# Designing a minibinder for the bacterial ribonuclease P protein component

Target, the protein component of bacterial ribonuclease P: MLSRRYRLKKTDNVGRILKQGKKLESRHLIIRFFKNSQTHHRFGVIVSSKIHAKATDRNRLRRQIYEATRINYERFPSRDYFDIIILGKKSSTRASYSDLETSLISMTPDRQ

Starting minibinder: HSELAIEYARMLYEGLNVVKEKKGDTPAVRKLSEEVPNVAETILTKLTDEDEIEDAFDDMLVKFIEVLDQ

Here is the predicted structure of the unmutated complex.
Amino acid sequence: MLSRRYRLKKTDNVGRILKQGKKLESRHLIIRFFKNSQTHHRFGVIVSSKIHAKATDRNRLRRQIYEATRINYERFPSRDYFDIIILGKKSSTRASYSDLETSLISMTPDRQ
Amino acid sequence: HSELAIEYARMLYEGLNVVKEKKGDTPAVRKLSEEVPNVAETILTKLTDEDEIEDAFDDMLVKFIEVLDQ
């Protein structure tokens, strides 16, 4: 599980989430991201009830996305740090962990 | 739990204000204006599990994003 240091507190960032950020889309995931002033990336995960009706299923998917993020943290850029919101798409409900990981990696920006 | 619920409920209203400011008085904004107080009350008075509170918040946040992206 990704540690609290690397978690974006959504309630502190509502304005930025709603007003700012660039968007990248992949097969199973969408990210919205905006440059931060921290020394590390921070991640938040959103899985709406529209894509998974059952709360336990949503929590499992969130944990998988956070874990894929933790394992692949080094693939994100090191020149700038970003606050990143990851949204699950409908197709993510049928994705394996490996599919989610591949979807996430396809959206990591150029490693400069 | 009530402090956590208050924080989420407050942020729903802040999110609604952002949407109102950006989009003005549209049917979509009016629908959200009716929905937010109901969801906020559910969070404050009916939900005790943090995961359920976050779910309710996330669902509204997605709706805000969708309206802003129109």

All structures and binding effects described here are computed predictions, and none has been measured.

## The nonpolar surface around target L18

The first design carries V18I in binder helix 1 and is predicted to bind about as tightly as the starting sequence. The binder's valine rests against target L18 and K19, while isoleucine, one methylene larger, meets V14 and L18. Nearby, binder F57 loses target V14 and binder L61 loses target L18, so the extra carbon seems to redistribute contact without a net gain. The starting sequence remains the reference, the best design so far and the one on which the next substitution is made.

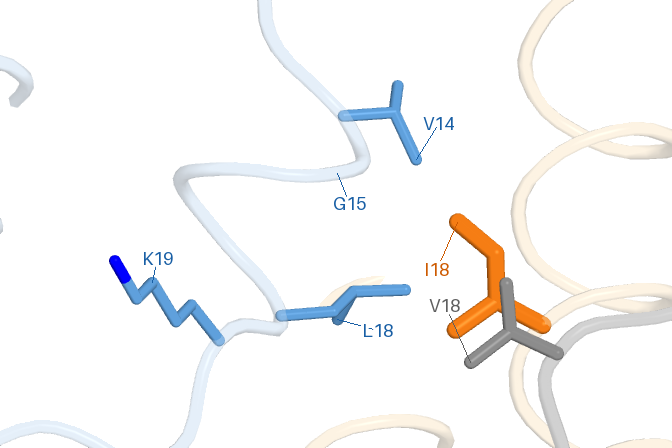
V18I with target V14, G15, L18 and K19; in all close-ups the old side chain is gray, the new one orange and target residues blue. Here and below, any dashes link polar atoms that lie close in one sampled model; the discussion ignores those that don't recur across predictions.

F64W, in binder helix 3, leaves predicted binding essentially unchanged. Phenylalanine lies against target L18, and the larger indole keeps that contact while extending to V14. Binder F57 gives up V14 at the same time, which suggests that one aromatic ring merely takes over from another. The substitution is not kept.

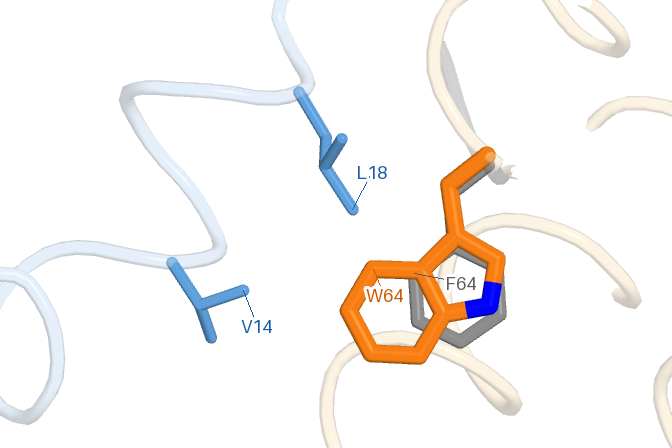
F64W beside target V14 and L18.

L68I, near the end of helix 3, is predicted to strengthen binding. Both isomers touch target L18, so the direct contact does not explain the gain. Elsewhere, binder I65 now reaches target I17 and binder F57 reaches target T11. Moving the branch closer to the backbone may let the helix settle a little differently against the target. This design becomes the reference.

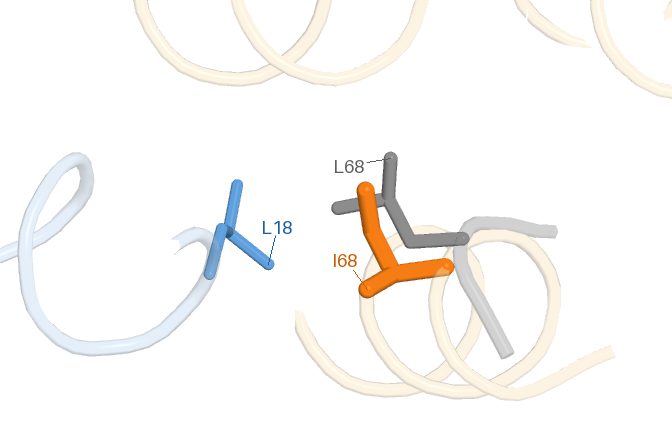
L68I next to target L18.

## Acidic side chains along the rim

With E21N in helix 1, the design is expected to be a weaker binder. In the reference the glutamate only grazes target K19, and asparagine makes no lasting contact with the target. Binder V18 also loses K19, and the I65 and F57 contacts that arrived with L68I disappear. So slight a direct contact hardly accounts for the result; asparagine's poor helix propensity may contribute.

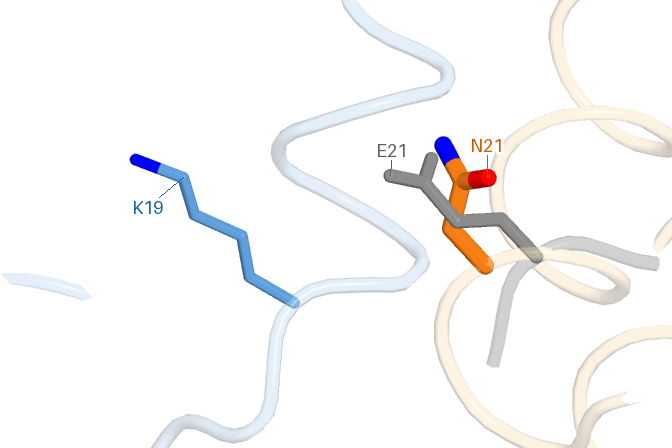
E21N near target K19.

The calculation neither favors nor disfavors E66Q. The helix 3 glutamate forms a salt bridge with K50 in a target loop, whereas the neutral glutamine finds no regular partner. An ion pair with a flexible lysine often yields little once water is displaced from both charges, which may be why this one is dispensable. The reference keeps E66.

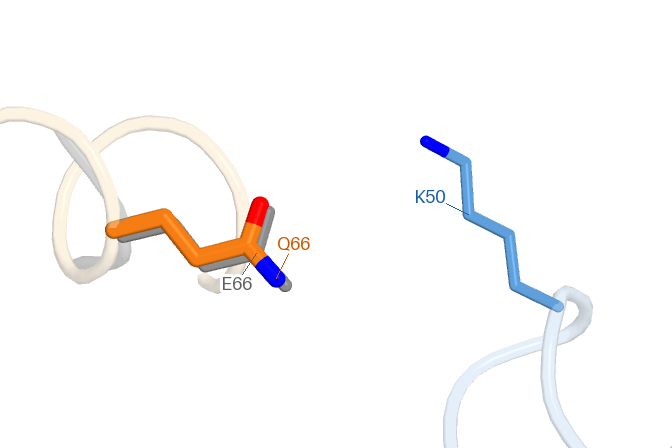
E66Q near target K50.

D69L, at the end of helix 3, is predicted to bind more weakly. The aspartate pairs with R32 on a target strand; leucine cannot, and leans against target Q20 instead. Binder F57 and L61 also lose their respective contacts with target V14 and L18. Unlike the pair with K50, this salt bridge appears to matter, perhaps by holding the end of the helix in place.

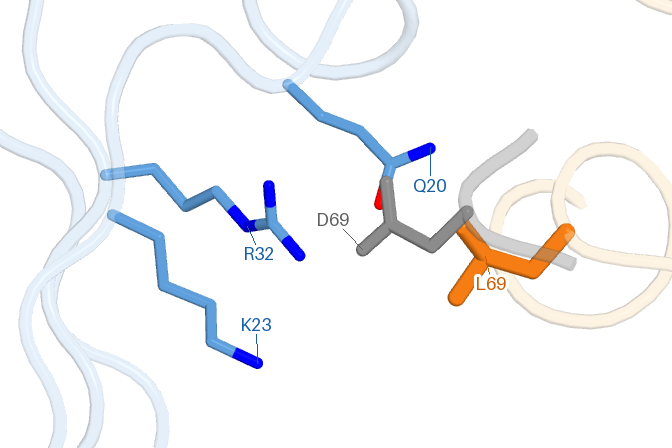
D69L with target Q20, K23 and R32.

## Facing target I17, L18 and K19

V18I, now made on the reference that contains I68, is disfavored by the calculation. As before, isoleucine trades target K19 for V14, keeps L18, and is accompanied by binder F57 losing V14. This time binder I65 also loses target I17, a contact gained with L68I. That loss may be the difference, and it shows how a substitution can be neutral in one background and costly in another. Valine stays.

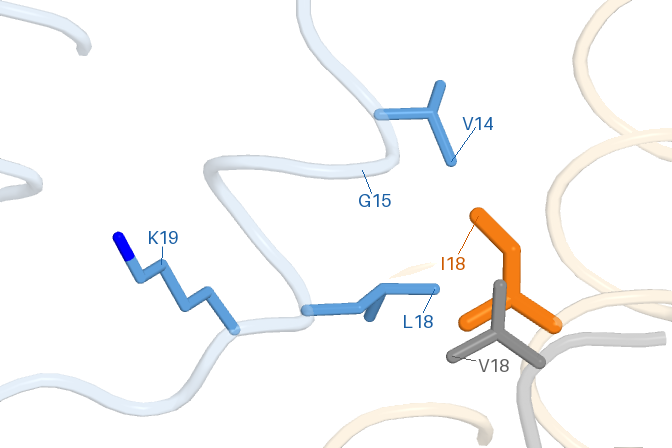
V18I in the I68 background, with target V14, G15, L18 and K19.

The design with I65F in helix 3 is predicted to bind more tightly. Isoleucine touches target I17 and R32; phenylalanine keeps both and adds L18 and L87, spanning from a target helix to the strands. A broad, flat ring suits these aliphatic side chains and can lie along an arginine, so better burial is the likely cause.

The surroundings shift too. Binder K22 gains a hydrogen bond to the backbone of target L18, and binder D69 a salt bridge with target K23, although some nonpolar contacts lapse, including that of binder I68 with target L18. The reference now carries L68I+I65F.

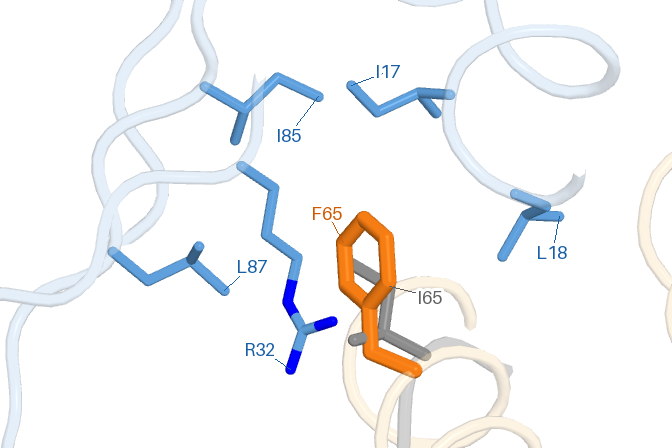
I65F among target I17, L18, R32, I85 and L87.

K22Q makes no clear difference to predicted binding. The helix 1 lysine donates hydrogen bonds to the backbone of target L18 and K19, while glutamine only brushes K19. Those bonds evidently add little, possibly because water serves the same backbone groups nearly as well. K22 is retained.

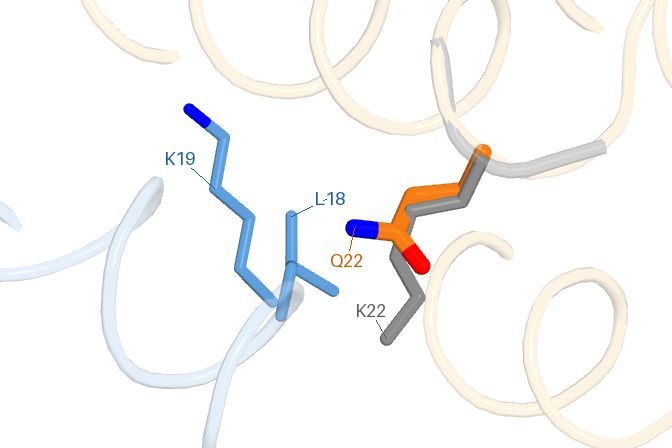
K22Q beside target L18 and K19.

## Polar and aromatic contacts along helices 1 and 3

D59T, in helix 3, is predicted to weaken binding. The aspartate hydrogen-bonds to both the side chain and the backbone of S49 in a target loop. Threonine keeps the side-chain bond but loses the backbone one, and binder K22 loses its bond to target L18. A carboxylate can accept hydrogen bonds through both oxygens, so it probably grips this loop better than a hydroxyl does.

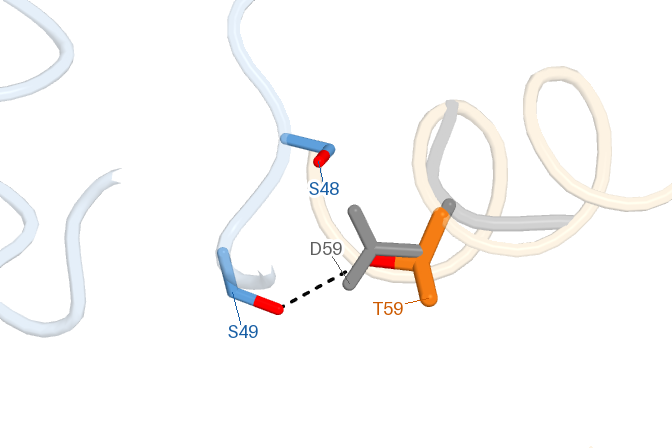
D59T beside target S48 and S49.

E21Y is expected to bind about as well as the reference and is not carried forward. Tyrosine, like glutamate, makes only glancing contact with target K19. Since this substitution also removes the negative charge, charge loss alone is unlikely to explain the earlier result with asparagine. Side-chain length or helix preference fits the two designs better.

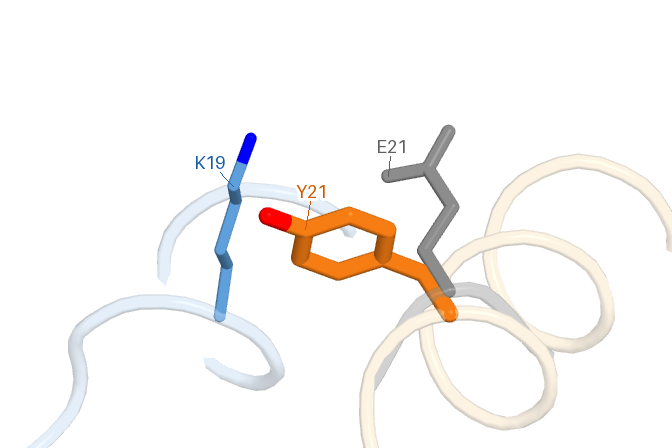
E21Y near target K19.

For Y8F, early in helix 1, the calculation shows no real change. Either ring rests on target T11, and the tyrosine hydroxyl has no hydrogen bond to the target to lose. Binder I68 regains target L18, without evident benefit. The reference keeps Y8.

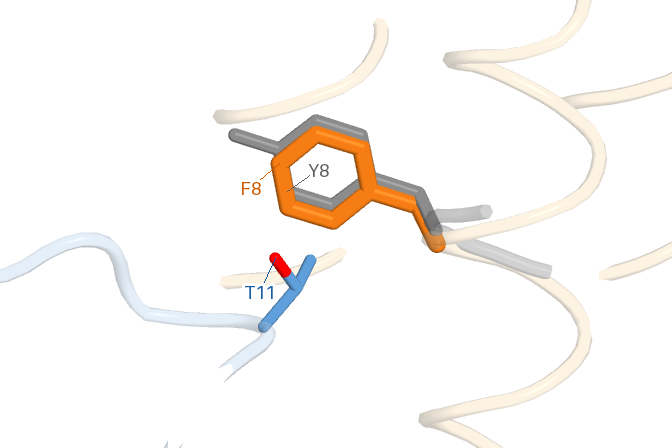
Y8F against target T11.

D55S in helix 3 also leaves the predicted strength of binding where it was. The aspartate forms salt bridges with target R58 and R62, whereas serine just skims R58. Losing such pairs looks costly, yet no penalty appears, and the contacts do not say why. Their attraction may be offset by the cost of dehydrating the charges. D55 remains.

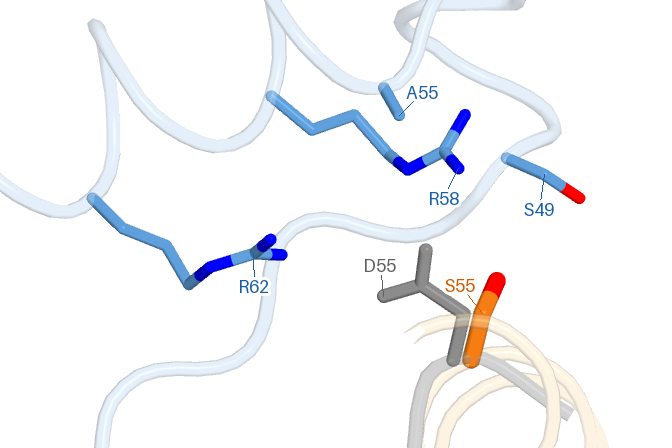
D55S with target S49, A55, R58 and R62.

The calculation disfavors F64T. Threonine still touches target L18, but it is small and partly polar, and presumably covers much less of the leucine. Binder F57 also loses target V14, and binder K22 its bond to the L18 backbone. Together with the tolerated tryptophan, this suggests that position 64 needs a large hydrophobic side chain, with no reward for exceeding phenylalanine.

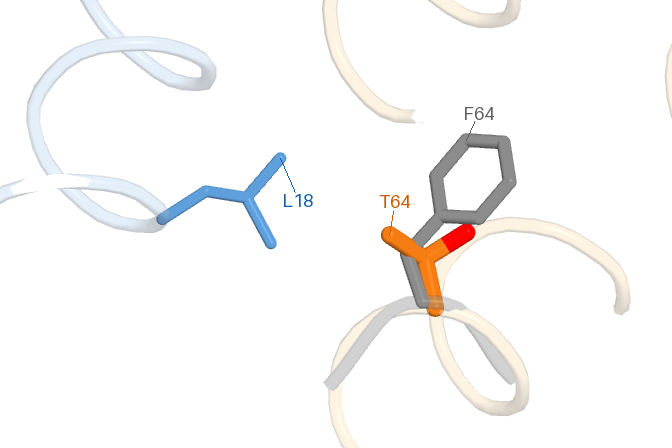
F64T against target L18.

Y8V is predicted to bind much as the reference does. Valine scarcely reaches target T11, but binder F57 picks up contact with that residue, while binder E54 loses its salt bridge to target K10. With both phenylalanine and valine tolerated, position 8 seems to contribute little. The substitution is not adopted.

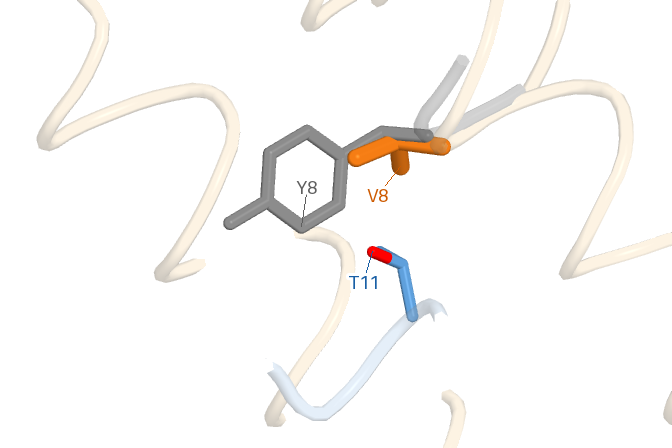
Y8V near target T11.

## Charge beside the target's strands and near K10

With F65E, the design is predicted to bind far more weakly. Glutamate forms a salt bridge with target R32 but gives up the ring's contacts with I17, L18 and L87, and binder K22 loses its backbone hydrogen bonds to the target. The likely penalty is twofold: nonpolar surface is left uncovered, and a charge sits next to it. The order at position 65, phenylalanine above isoleucine and glutamate well behind, fits a site that rewards hydrophobic burial.

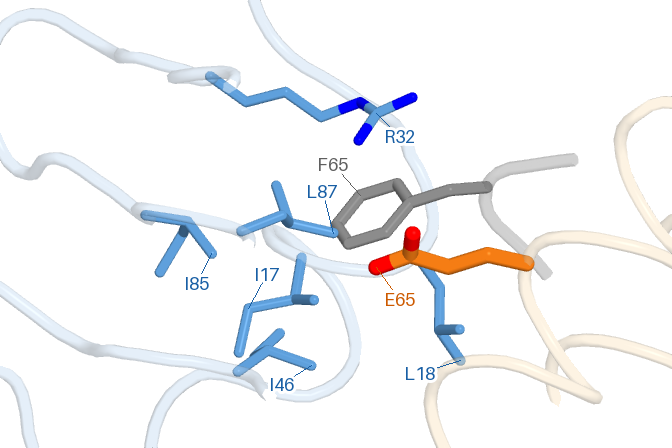
F65E with target I17, L18, R32, I46, I85 and L87.

E7K reverses a charge in helix 1 and is predicted to be roughly neutral for binding. The glutamate touches and hydrogen-bonds to target T11 but lies close to the like charge of target D12. Lysine keeps touching T11, loses the hydrogen bond and forms a salt bridge with D12. The gain and loss may cancel, or both may be small. The reference keeps E7.

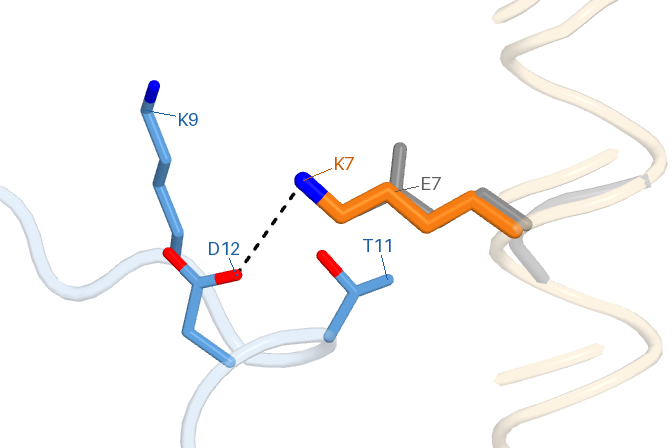
E7K with target K9, T11 and D12.

D58Q, in helix 3, gives what is expected to be a weaker binder. The aspartate forms a salt bridge with target K10 and lies against I46. Glutamine retains I46 and makes hydrogen bonds to target R62 and the backbone of V45 and V47, but the K10 pair is gone, as is the one from binder E54 to that lysine. Losing the E54 pair was tolerated in Y8V, so the inference is that K10 needs D58, or at least some acidic partner. Added hydrogen bonds do not make up for it.

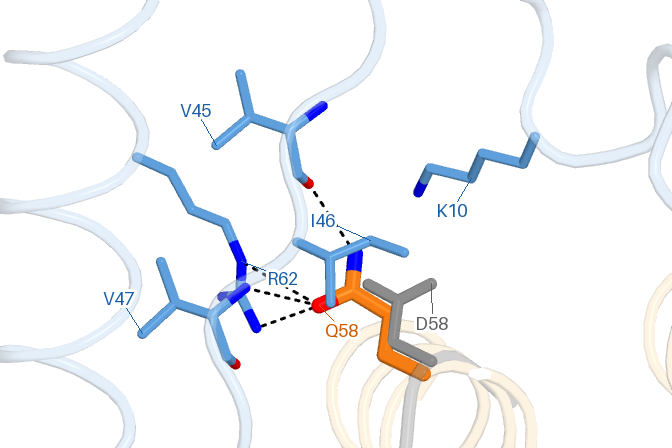
D58Q with target K10, V45, I46, V47 and R62.

D69Y is predicted to weaken binding. In this reference the aspartate pairs with both target K23 and R32. Tyrosine lies against R32 and hydrogen-bonds to the backbone of target L18, while binder K22 loses its backbone bonds and binder F65 loses target L87. Leucine and tyrosine both remove the charge and are both disfavored, which points to a preference for an acid here.

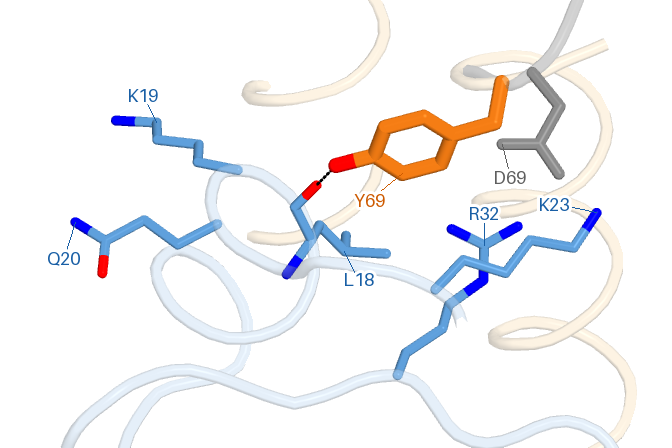
D69Y with target L18, K19, Q20, K23 and R32.

## What the target asks of a binder

The best design overall is the starting sequence with L68I+I65F. It is predicted to bind far more tightly than the start, and its interface is modelled with confidence.

Final minibinder: HSELAIEYARMLYEGLNVVKEKKGDTPAVRKLSEEVPNVAETILTKLTDEDEIEDAFDDMLVKFFEVIDQ

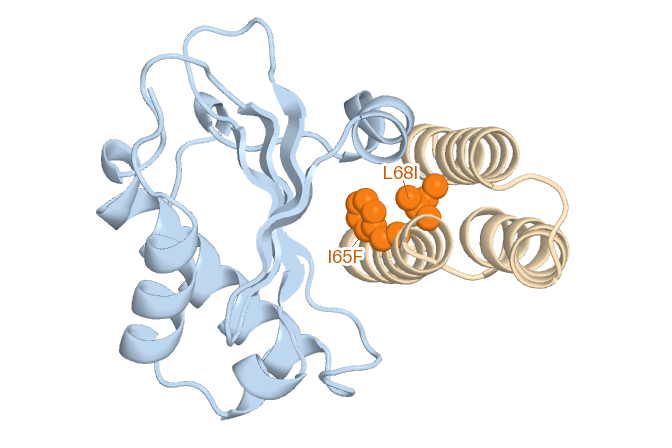
The final complex, with the target pale blue, the binder pale orange and the side chains that differ from the start shown as orange spheres.

The predictions favor a hydrophobic center, supplied mainly by helix 3. Binder position 65 does best with phenylalanine, covering target I17, L18, R32 and L87, and position 64 needs a large nonpolar side chain over target L18. Isoleucine is preferred to leucine at 68, probably indirectly, since it makes no steady target contact in the final model. Valine is the safer choice at 18. Binder M11, F57 and L61 complete the surface against target V14, L18 and I46, though their importance is untested.

Around this center, the calculations favor aspartates at binder position 58 for target K10, at 59 for target S49 and at 69 for target K23 and R32. Positions 7, 8, 22, 55 and 66 each tolerate the substitutions tried, even when these remove salt bridges or hydrogen bonds, and position 21 accepts tyrosine but not asparagine.

Above all, the predictions argue against a negative charge at 65. They also argue against a small polar residue at 64 and against trading the aspartates at 58, 59 and 69 for neutral side chains, even ones that make new contacts.